# Reworking a minibinder against a bacterial monooxygenase

The target is an antibiotic biosynthesis monooxygenase from Wenzhouxiangella sp. XN24, and the binder is a helical minibinder of 90 residues.

Target sequence: MFGLLGKIIALHGKREALARVLIDGVGGMPGCLSYIVAYDLQDEDALWVTEVWENKESHEASLSVPSVQDAISEGRSLIWTFGERFETTPVGGTVSARLRKAIRKDGPGETAVPMFTPR

Starting design: MSKEEFKRRAAEAFAYPGGVNSLIRLYLEQKRAGASEKELDEYISVVAEALGISEEDVRYLLEVAERVAGKPPEEAERELKEAVEEVMAQ

Computed backbone of the complex, before any changes:
């Protein structure tokens, strides 16, 4: 397995739009086992992307996929710069279906919409 | 380099390490490498299209980038980022 941890700095006020472009552009990539976009808690312009791929080759091949290239094109005016980047070898872990529900509900800061209302 | 080659490399500027900062650096690299005035004008057109802003605004951002180049890197980056944000808030 091949892992990536990267920080991306958006232009001010563009972080949410950037997160949407990244999540939509990577969805269903061959060989992508996990792709999590998260907001930095201290820098309102920063986000982190944590990635797990079957192998480094599948990650490299994803850069040529049209939806990823479309995401790069759309993100061009949203990204100020890339920050830290770390390559890793994932050795284990778990992912819960509860994580998908939390991501779809826009996180814990919202109090007016109960998470218990099914659709 | 040709306008088409510059445009291709500008599209790749959002690969690692990417973003508006990398696009500005790509232009400055070509200027330092002795690109002609005609080539530089063509590059400004490509940058303007890529960022969705006017060529006048691109020229302003490039002037800021050159002005801050002698400053400590963190200060230079902050000033350039603020200028980009000001221009792109239009």
């Amino acid at each position: 397995m091949f892992g990536l941890l990267g920080k991306i700095i958006a232009l001010h006020g563009k972080r949410e739009a950037l997160a949407r472009v990244l999540i939509d552009g990577v969805g269903g990539m061959p060989g992508c086992l996990s792709y999590i976009v998260a907001y930095d808690l201290q820098d309102e312009d920063a986000l982190w992307v944590t990635e797990v791929w079957e192998n480094k080759e599948s990650h490299e091949a994803s850069l040529s996929v049209p939806s990823v290239q479309d995401a790069i094109s759309e993100g061009r005016s949203l990204i100020w710069t890339f920050g830290e980047r770390f390559e890793t070898t994932p050795v284990g872990g778990t992912v819960s279906a509860r994580l998908r529900k939390a991501i779809r509900k826009d996180g814990p800061g919202e109090t007016a919409v109960p998470m218990f209302t099914p659709r | 380099m040709s306008k088409e080659e510059f445009k291709r490399r500008a599209a790749e500027a959002f690969a690692y390490p990417g973003g508006v900062n990398s696009l500005i650096r790509l232009y400055l690299e070509q200027k330092r490498a002795g690109a002609s005035e005609k080539e530089l004008d063509e590059y400004i057109s490509v940058v303007a299209e890529a960022l969705g802003i006017s060529e006048e605004d691109v020229r302003y951002l490039l002037e800021v980038a050159e002005r801050v180049a002698g400053k400590p890197p963190e200060e230079a980056e902050r000033e350039l980022k603020e200028a980009v944000e000001e221009v792109m808030a239009q």

Two parts of the binder meet the target. In the first, F14 at the end of helix 1 rests on target R76, and Y16 in the next loop lies against target F82 and R85. Just beyond, V20 and N21 of helix 2 make backbone hydrogen bonds to the target's I79–W80 stretch. The second part is helix 5, where E77, L80, K81 and V84 surround target W80, and E85 and M88 extend the contact toward target H12 and S77.

Every structure and every change in binding described here is computed, not measured. Each trial mutates the working design, the best so far, and is compared with it.

## Trial 1: K81I

Binder K81 forms a salt bridge with target D45 and lies against target W80. K81I is predicted to weaken binding greatly. The variant has no reliably modelled position on the target. Isoleucine is short, branched and uncharged, so losing the salt bridge is a likely cause.

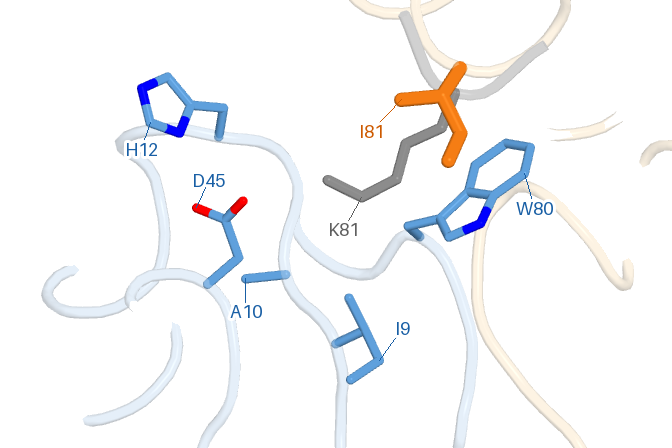
K81I near target D45 and W80, with the old side chain in gray, the new one in orange and target residues in blue. Here and below, any dashes link polar atoms that lie close in one sampled model; some don't hold up in repeat predictions, and the text doesn't count them.

## Trial 2: K81R

The same lysine, between target D45 and W80, now becomes arginine. Once K81R is introduced, the binder is predicted to be neither tighter nor weaker. R81 keeps both contacts and adds a hydrogen bond to the target A10 backbone, while binder V20 loses its packing against W80. A long, positive side chain seems to suffice. The lysine stays.

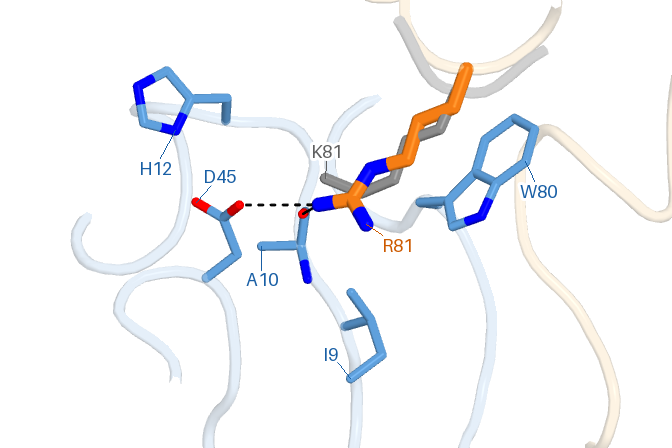
K81R with target A10, D45 and W80.

## Trial 3: G18L

Binder G18, in the loop before helix 2, only grazes target residues I79 to F82. For the G18L variant, predicted affinity falls. Its placement is uncertain, but leucine may crowd this close approach or resist a backbone bend that glycine adopts easily.

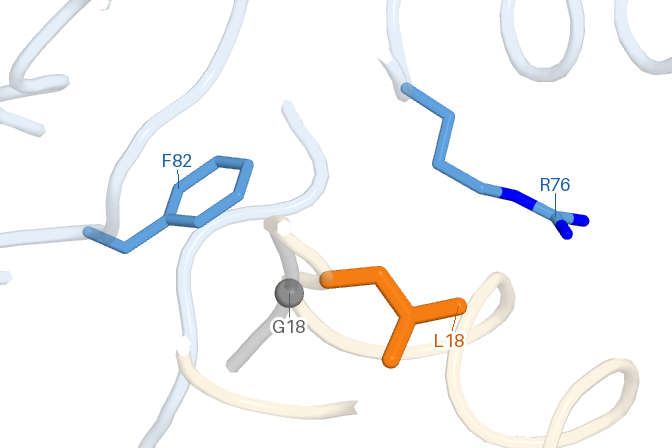
G18L with target R76 and F82.

## Trial 4: A15R

Binder A15, in the same loop, just brushes target F82. A15R renders the binder neither more nor less potent in the prediction. The arginine finds no lasting partner on the target, which probably explains why its length and charge add nothing. It is not kept.

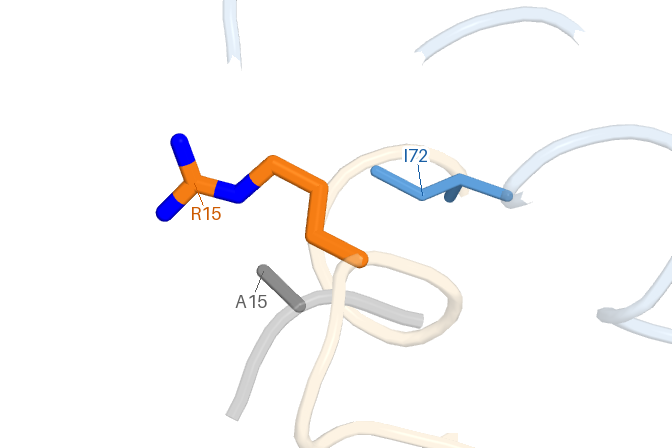
A15R with target I72.

## Trial 5: A11W/G18W/K81F

Three binder positions turn aromatic: A11 in helix 1, which has no stable target contact; G18, which skims the target; and K81, the partner of target D45. With these mutations, binding would probably be compromised. No dependable complex emerges. Loop crowding and the missing salt bridge are both plausible causes, but their effects cannot be separated.

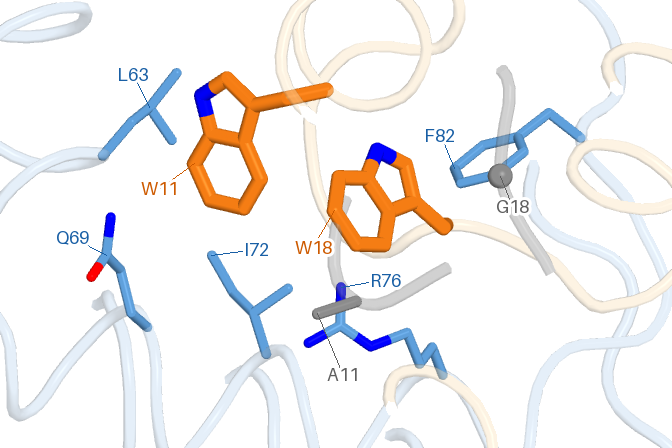
G18W and A11W with target L63, Q69, I72, R76 and F82.

## Trial 6: N21Y

Binder N21 touches target W80 and shares a backbone hydrogen bond with it. The computed verdict on N21Y is a large loss. The model cannot place the variant with confidence. Tyrosine has the same backbone groups, so its bulky ring may be keeping the two chains from pairing.

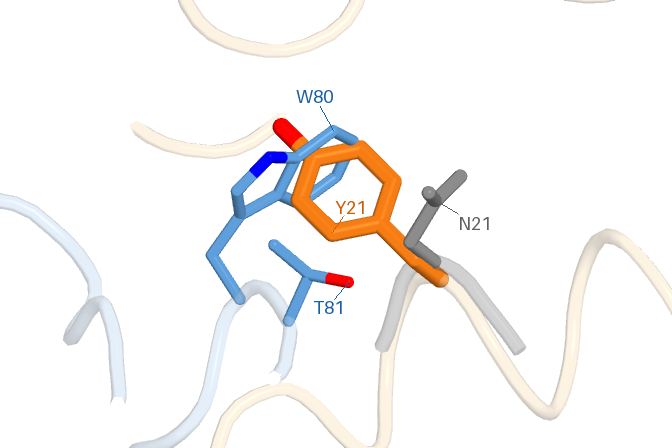
N21Y laid onto the earlier design's pose, with target W80 and T81.

## Trial 7: K81E

This mutation reverses the charge of the binder lysine beside target D45 and W80. K81E sharply weakens predicted binding. No convincing arrangement is found, as might be expected when a salt bridge gives way to two neighboring negative charges.

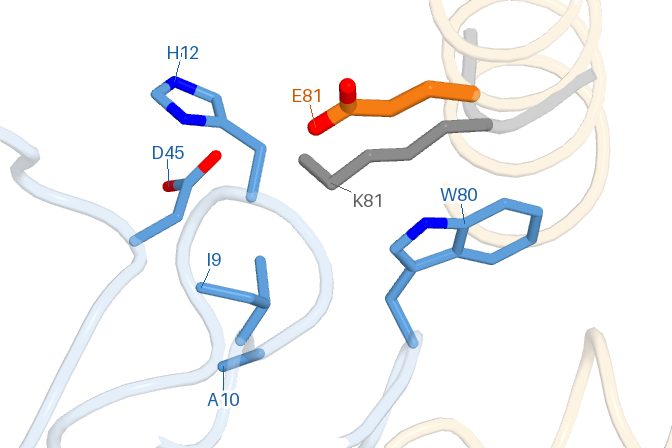
K81E laid onto the earlier design's pose, with target H12, D45 and W80.

## Trial 8: F14P

Binder F14 lays its ring against target R76. Once F14P is introduced, the design is predicted to become a weaker binder. Its fit to the target is unresolved. Proline removes the flat surface that suits an arginine, and it may also distort the end of helix 1.

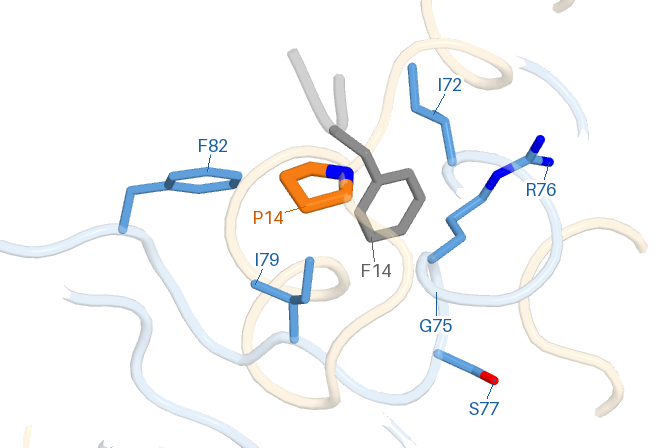
F14P laid onto the earlier design's pose, with target R76, I79 and F82.

## Trial 9: L80F

Binder L80 is one of the helix 5 residues around target W80. For L80F, modelled affinity drops. There is no trustworthy structure to inspect. Aromatic rings often pair well, but this crowded spot may lack room for a phenylalanine.

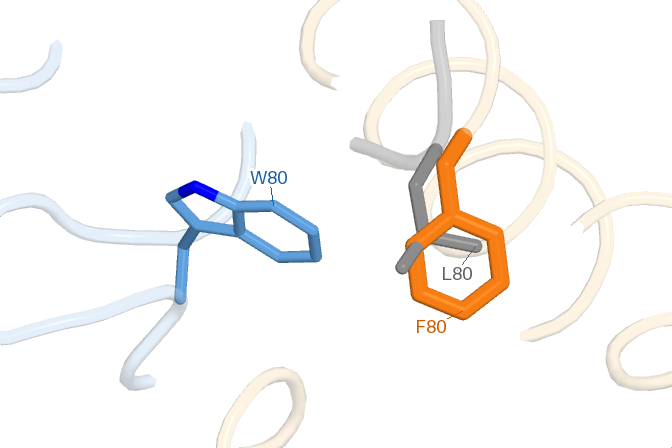
Binder L80F with target W80.

## Trial 10: E85L

Binder E85 touches target L11 and H12 and hydrogen-bonds to the H12 backbone, although it sits near the like charge of target D45. E85L renders the binder far less potent in the prediction, and no clear binding mode remains. Leucine removes the repulsion but has no hydrogen-bonding side chain, which suggests that the polar link matters more.

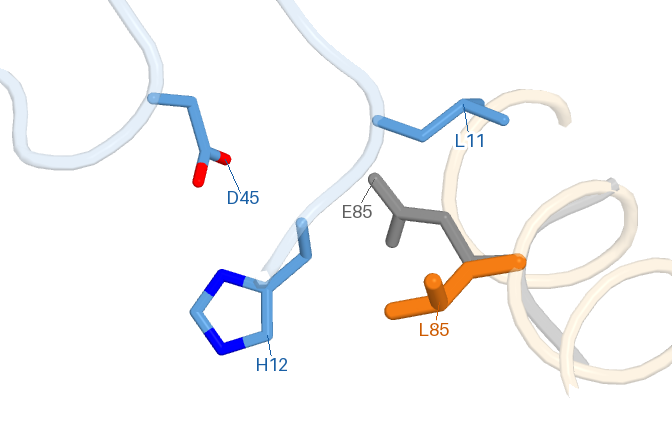
E85L with target L11, H12 and D45.

## Trial 11: L80E

The binder leucine against target W80 now becomes an acid. With L80E, predicted binding would be essentially untouched. E80 still contacts the tryptophan, while binder N21 gains contact with target T81 and binder I24 with W80. Set beside phenylalanine, this suggests that shape matters more here than hydrophobicity. The leucine stays.

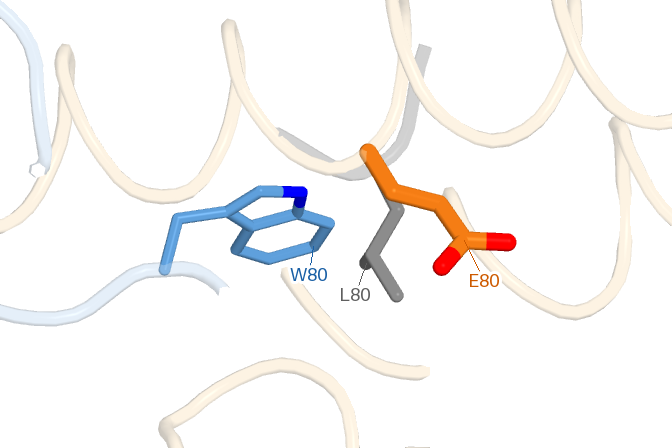
Binder L80E with target W80.

## Trial 12: V20I

Binder V20 makes backbone hydrogen bonds with target I79 and W80, and its side chain touches W80. The computed verdict on V20I is a gain. I20 preserves those interactions and also packs against target L11, S77 and I79. One extra carbon appears to fill spare space in a largely hydrophobic patch. V20I joins the working design.

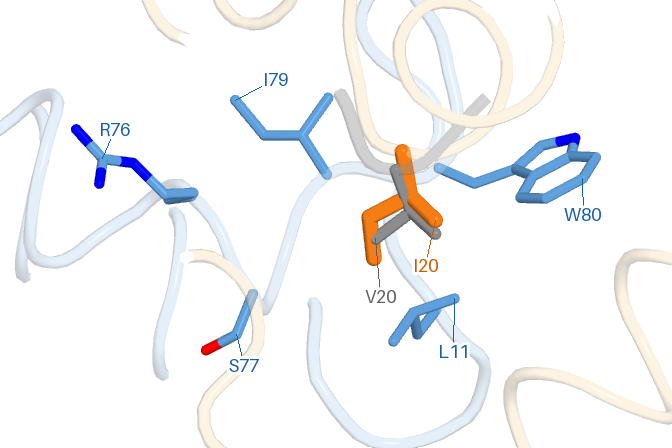
V20I with target L11, S77, I79 and W80.

## Trial 13: I20W

Binder I20, nestled among target L11, S77, I79 and W80, is enlarged again. I20W is predicted to weaken binding. W20 retains only L11 and W80 as partners and loses the backbone bond to I79, and binder M88 leaves target S77. The ring is probably too large for the space that isoleucine fills.

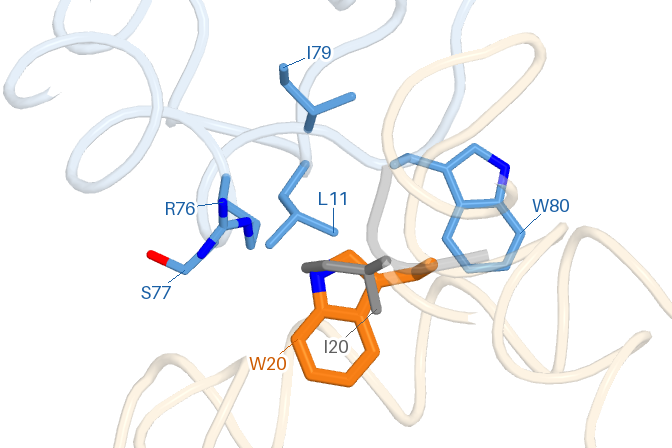
I20W with target L11, S77, I79 and W80.

## Trial 14: K81V

In the working design, binder K81 still pairs with target D45 and leans on W80. Once K81V is introduced, the binder is expected to become much weaker. The complex is poorly defined. As with isoleucine, a short hydrocarbon apparently cannot stand in for lysine's reach and charge.

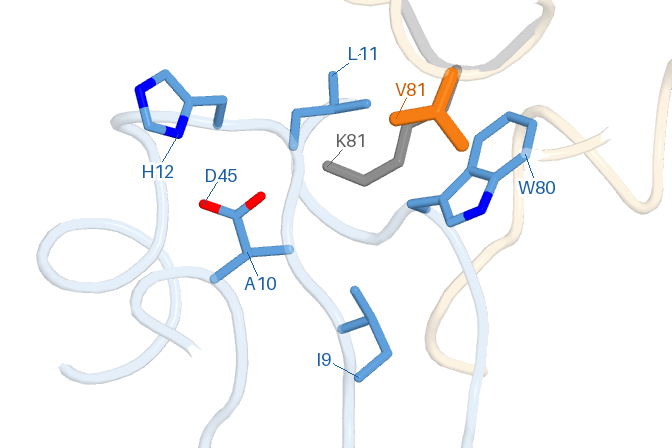
K81V laid onto the earlier design's pose, with target H12, D45 and W80.

## Trial 15: G19F/A50W/K81I

Binder G19 lightly touches target I79 to F82, A50 in helix 3 grazes target R76, and K81 holds target D45. For this triple variant, predicted affinity falls steeply, and no reliable placement is found. K81I alone had a similar effect on the starting design, so it could account for the result, leaving the two aromatic mutations unjudged.

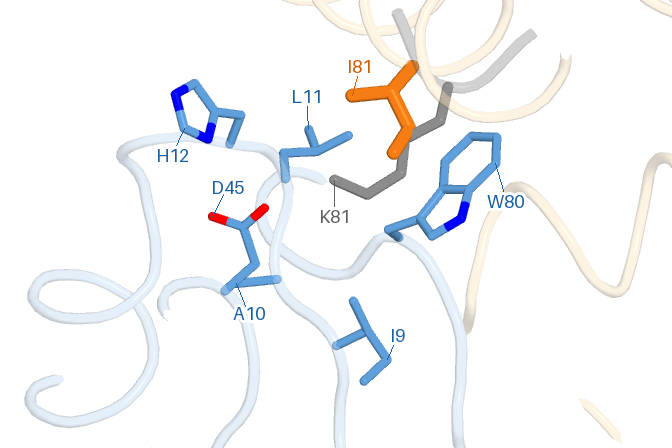
K81I with target H12, D45 and W80.

## Trial 16: K81S

A small polar residue now replaces the binder lysine that meets target D45 and W80. K81S renders the binder much less potent, according to the model. Its position on the target is uncertain. Polarity alone seems insufficient, since serine is uncharged and probably too short to reach D45.

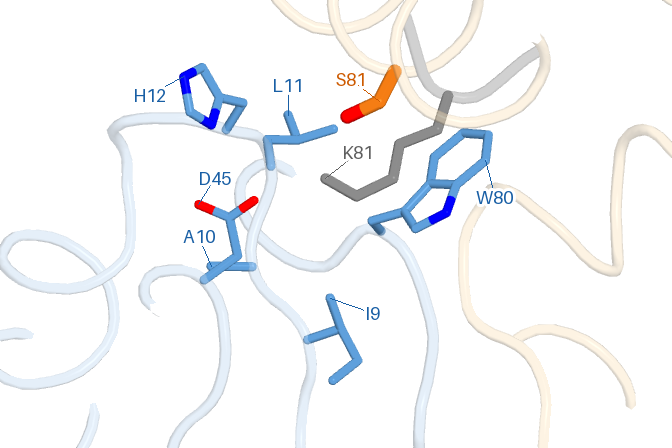
K81S with target H12, D45 and W80.

## Trial 17: E85D

Binder E85, which contacts target L11 and H12 and lies near D45, is shortened by one carbon. With E85D, binding would probably be improved. D85 keeps its H12 packing and the hydrogen bond to that residue's backbone, gives up L11, and remains close to D45. Binder K81 gains a hydrogen bond to the target A10 backbone, while M88 loses target S77. The shorter side chain may let helix 5 settle better against this loop. E85D is carried forward.

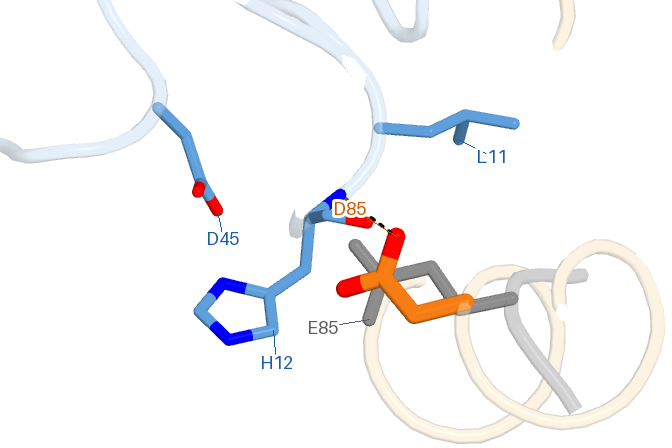
E85D with target L11, H12 and D45.

## Trial 18: N21K/E82D/D85S

Binder N21 pairs with the backbone of target W80 and touches its side chain, E82 has no persistent target contact, and D85 bonds to target H12 near D45. The computed verdict on N21K/E82D/D85S is a gain, and all three are kept.

K21 retains the W80 interactions and adds target T81, and D82 hydrogen-bonds to H12. S85 holds the H12 backbone without placing a negative charge beside D45. Binder K81 trades its A10 bond for packing on H12 and D45, and M88 regains target S77. Relieved repulsion and the new contacts could each help, but no single mutation can take the credit.

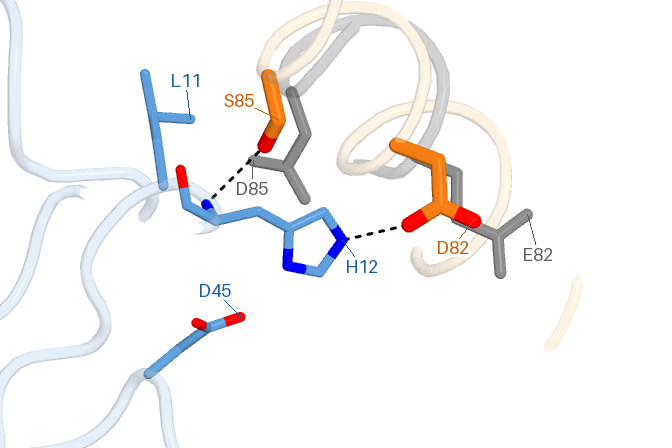
D85S and E82D with target L11, H12 and D45.

## The final design

The best design overall differs from the start by V20I/N21K/E82D/E85S. It is predicted to bind much better, with a confidently modelled interface.

Final sequence: MSKEEFKRRAAEAFAYPGGIKSLIRLYLEQKRAGASEKELDEYISVVAEALGISEEDVRYLLEVAERVAGKPPEEAERELKDAVSEVMAQ

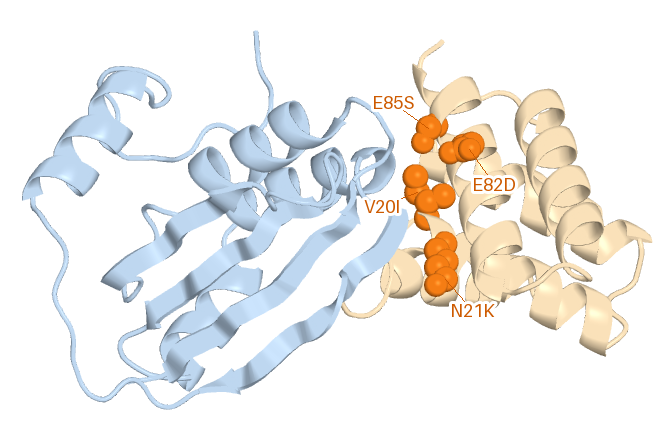
The whole final complex, with the target in pale blue, the binder in pale orange and the side chains that differ from the start as orange spheres.

## What this target wants

The predictions favor a binder that surrounds target W80 and pairs with the backbone around it, through binder positions 18, 20 and 21. Position 20 does best with isoleucine, a medium-sized hydrophobe that also reaches target L11, S77 and I79. Glycine suits position 18, position 21 accepts asparagine or, in combination, lysine, and F14 is worth keeping against target R76.

On helix 5, the model favors a long, positive side chain at position 81, lysine or arginine, to meet target D45. Position 85 prefers a short polar residue that can hydrogen-bond to the target H12 backbone. Aspartate does so, as does serine in the final combination, where binder D82 also bonds to H12. Binder position 80 tolerates leucine or glutamate.

The predictions argue against neutral or acidic residues at binder position 81, leucine at 18 or 85, proline at 14, and aromatic rings at 20, 21 or 80. Close fit and well-placed polar groups are expected to serve this surface better than added bulk.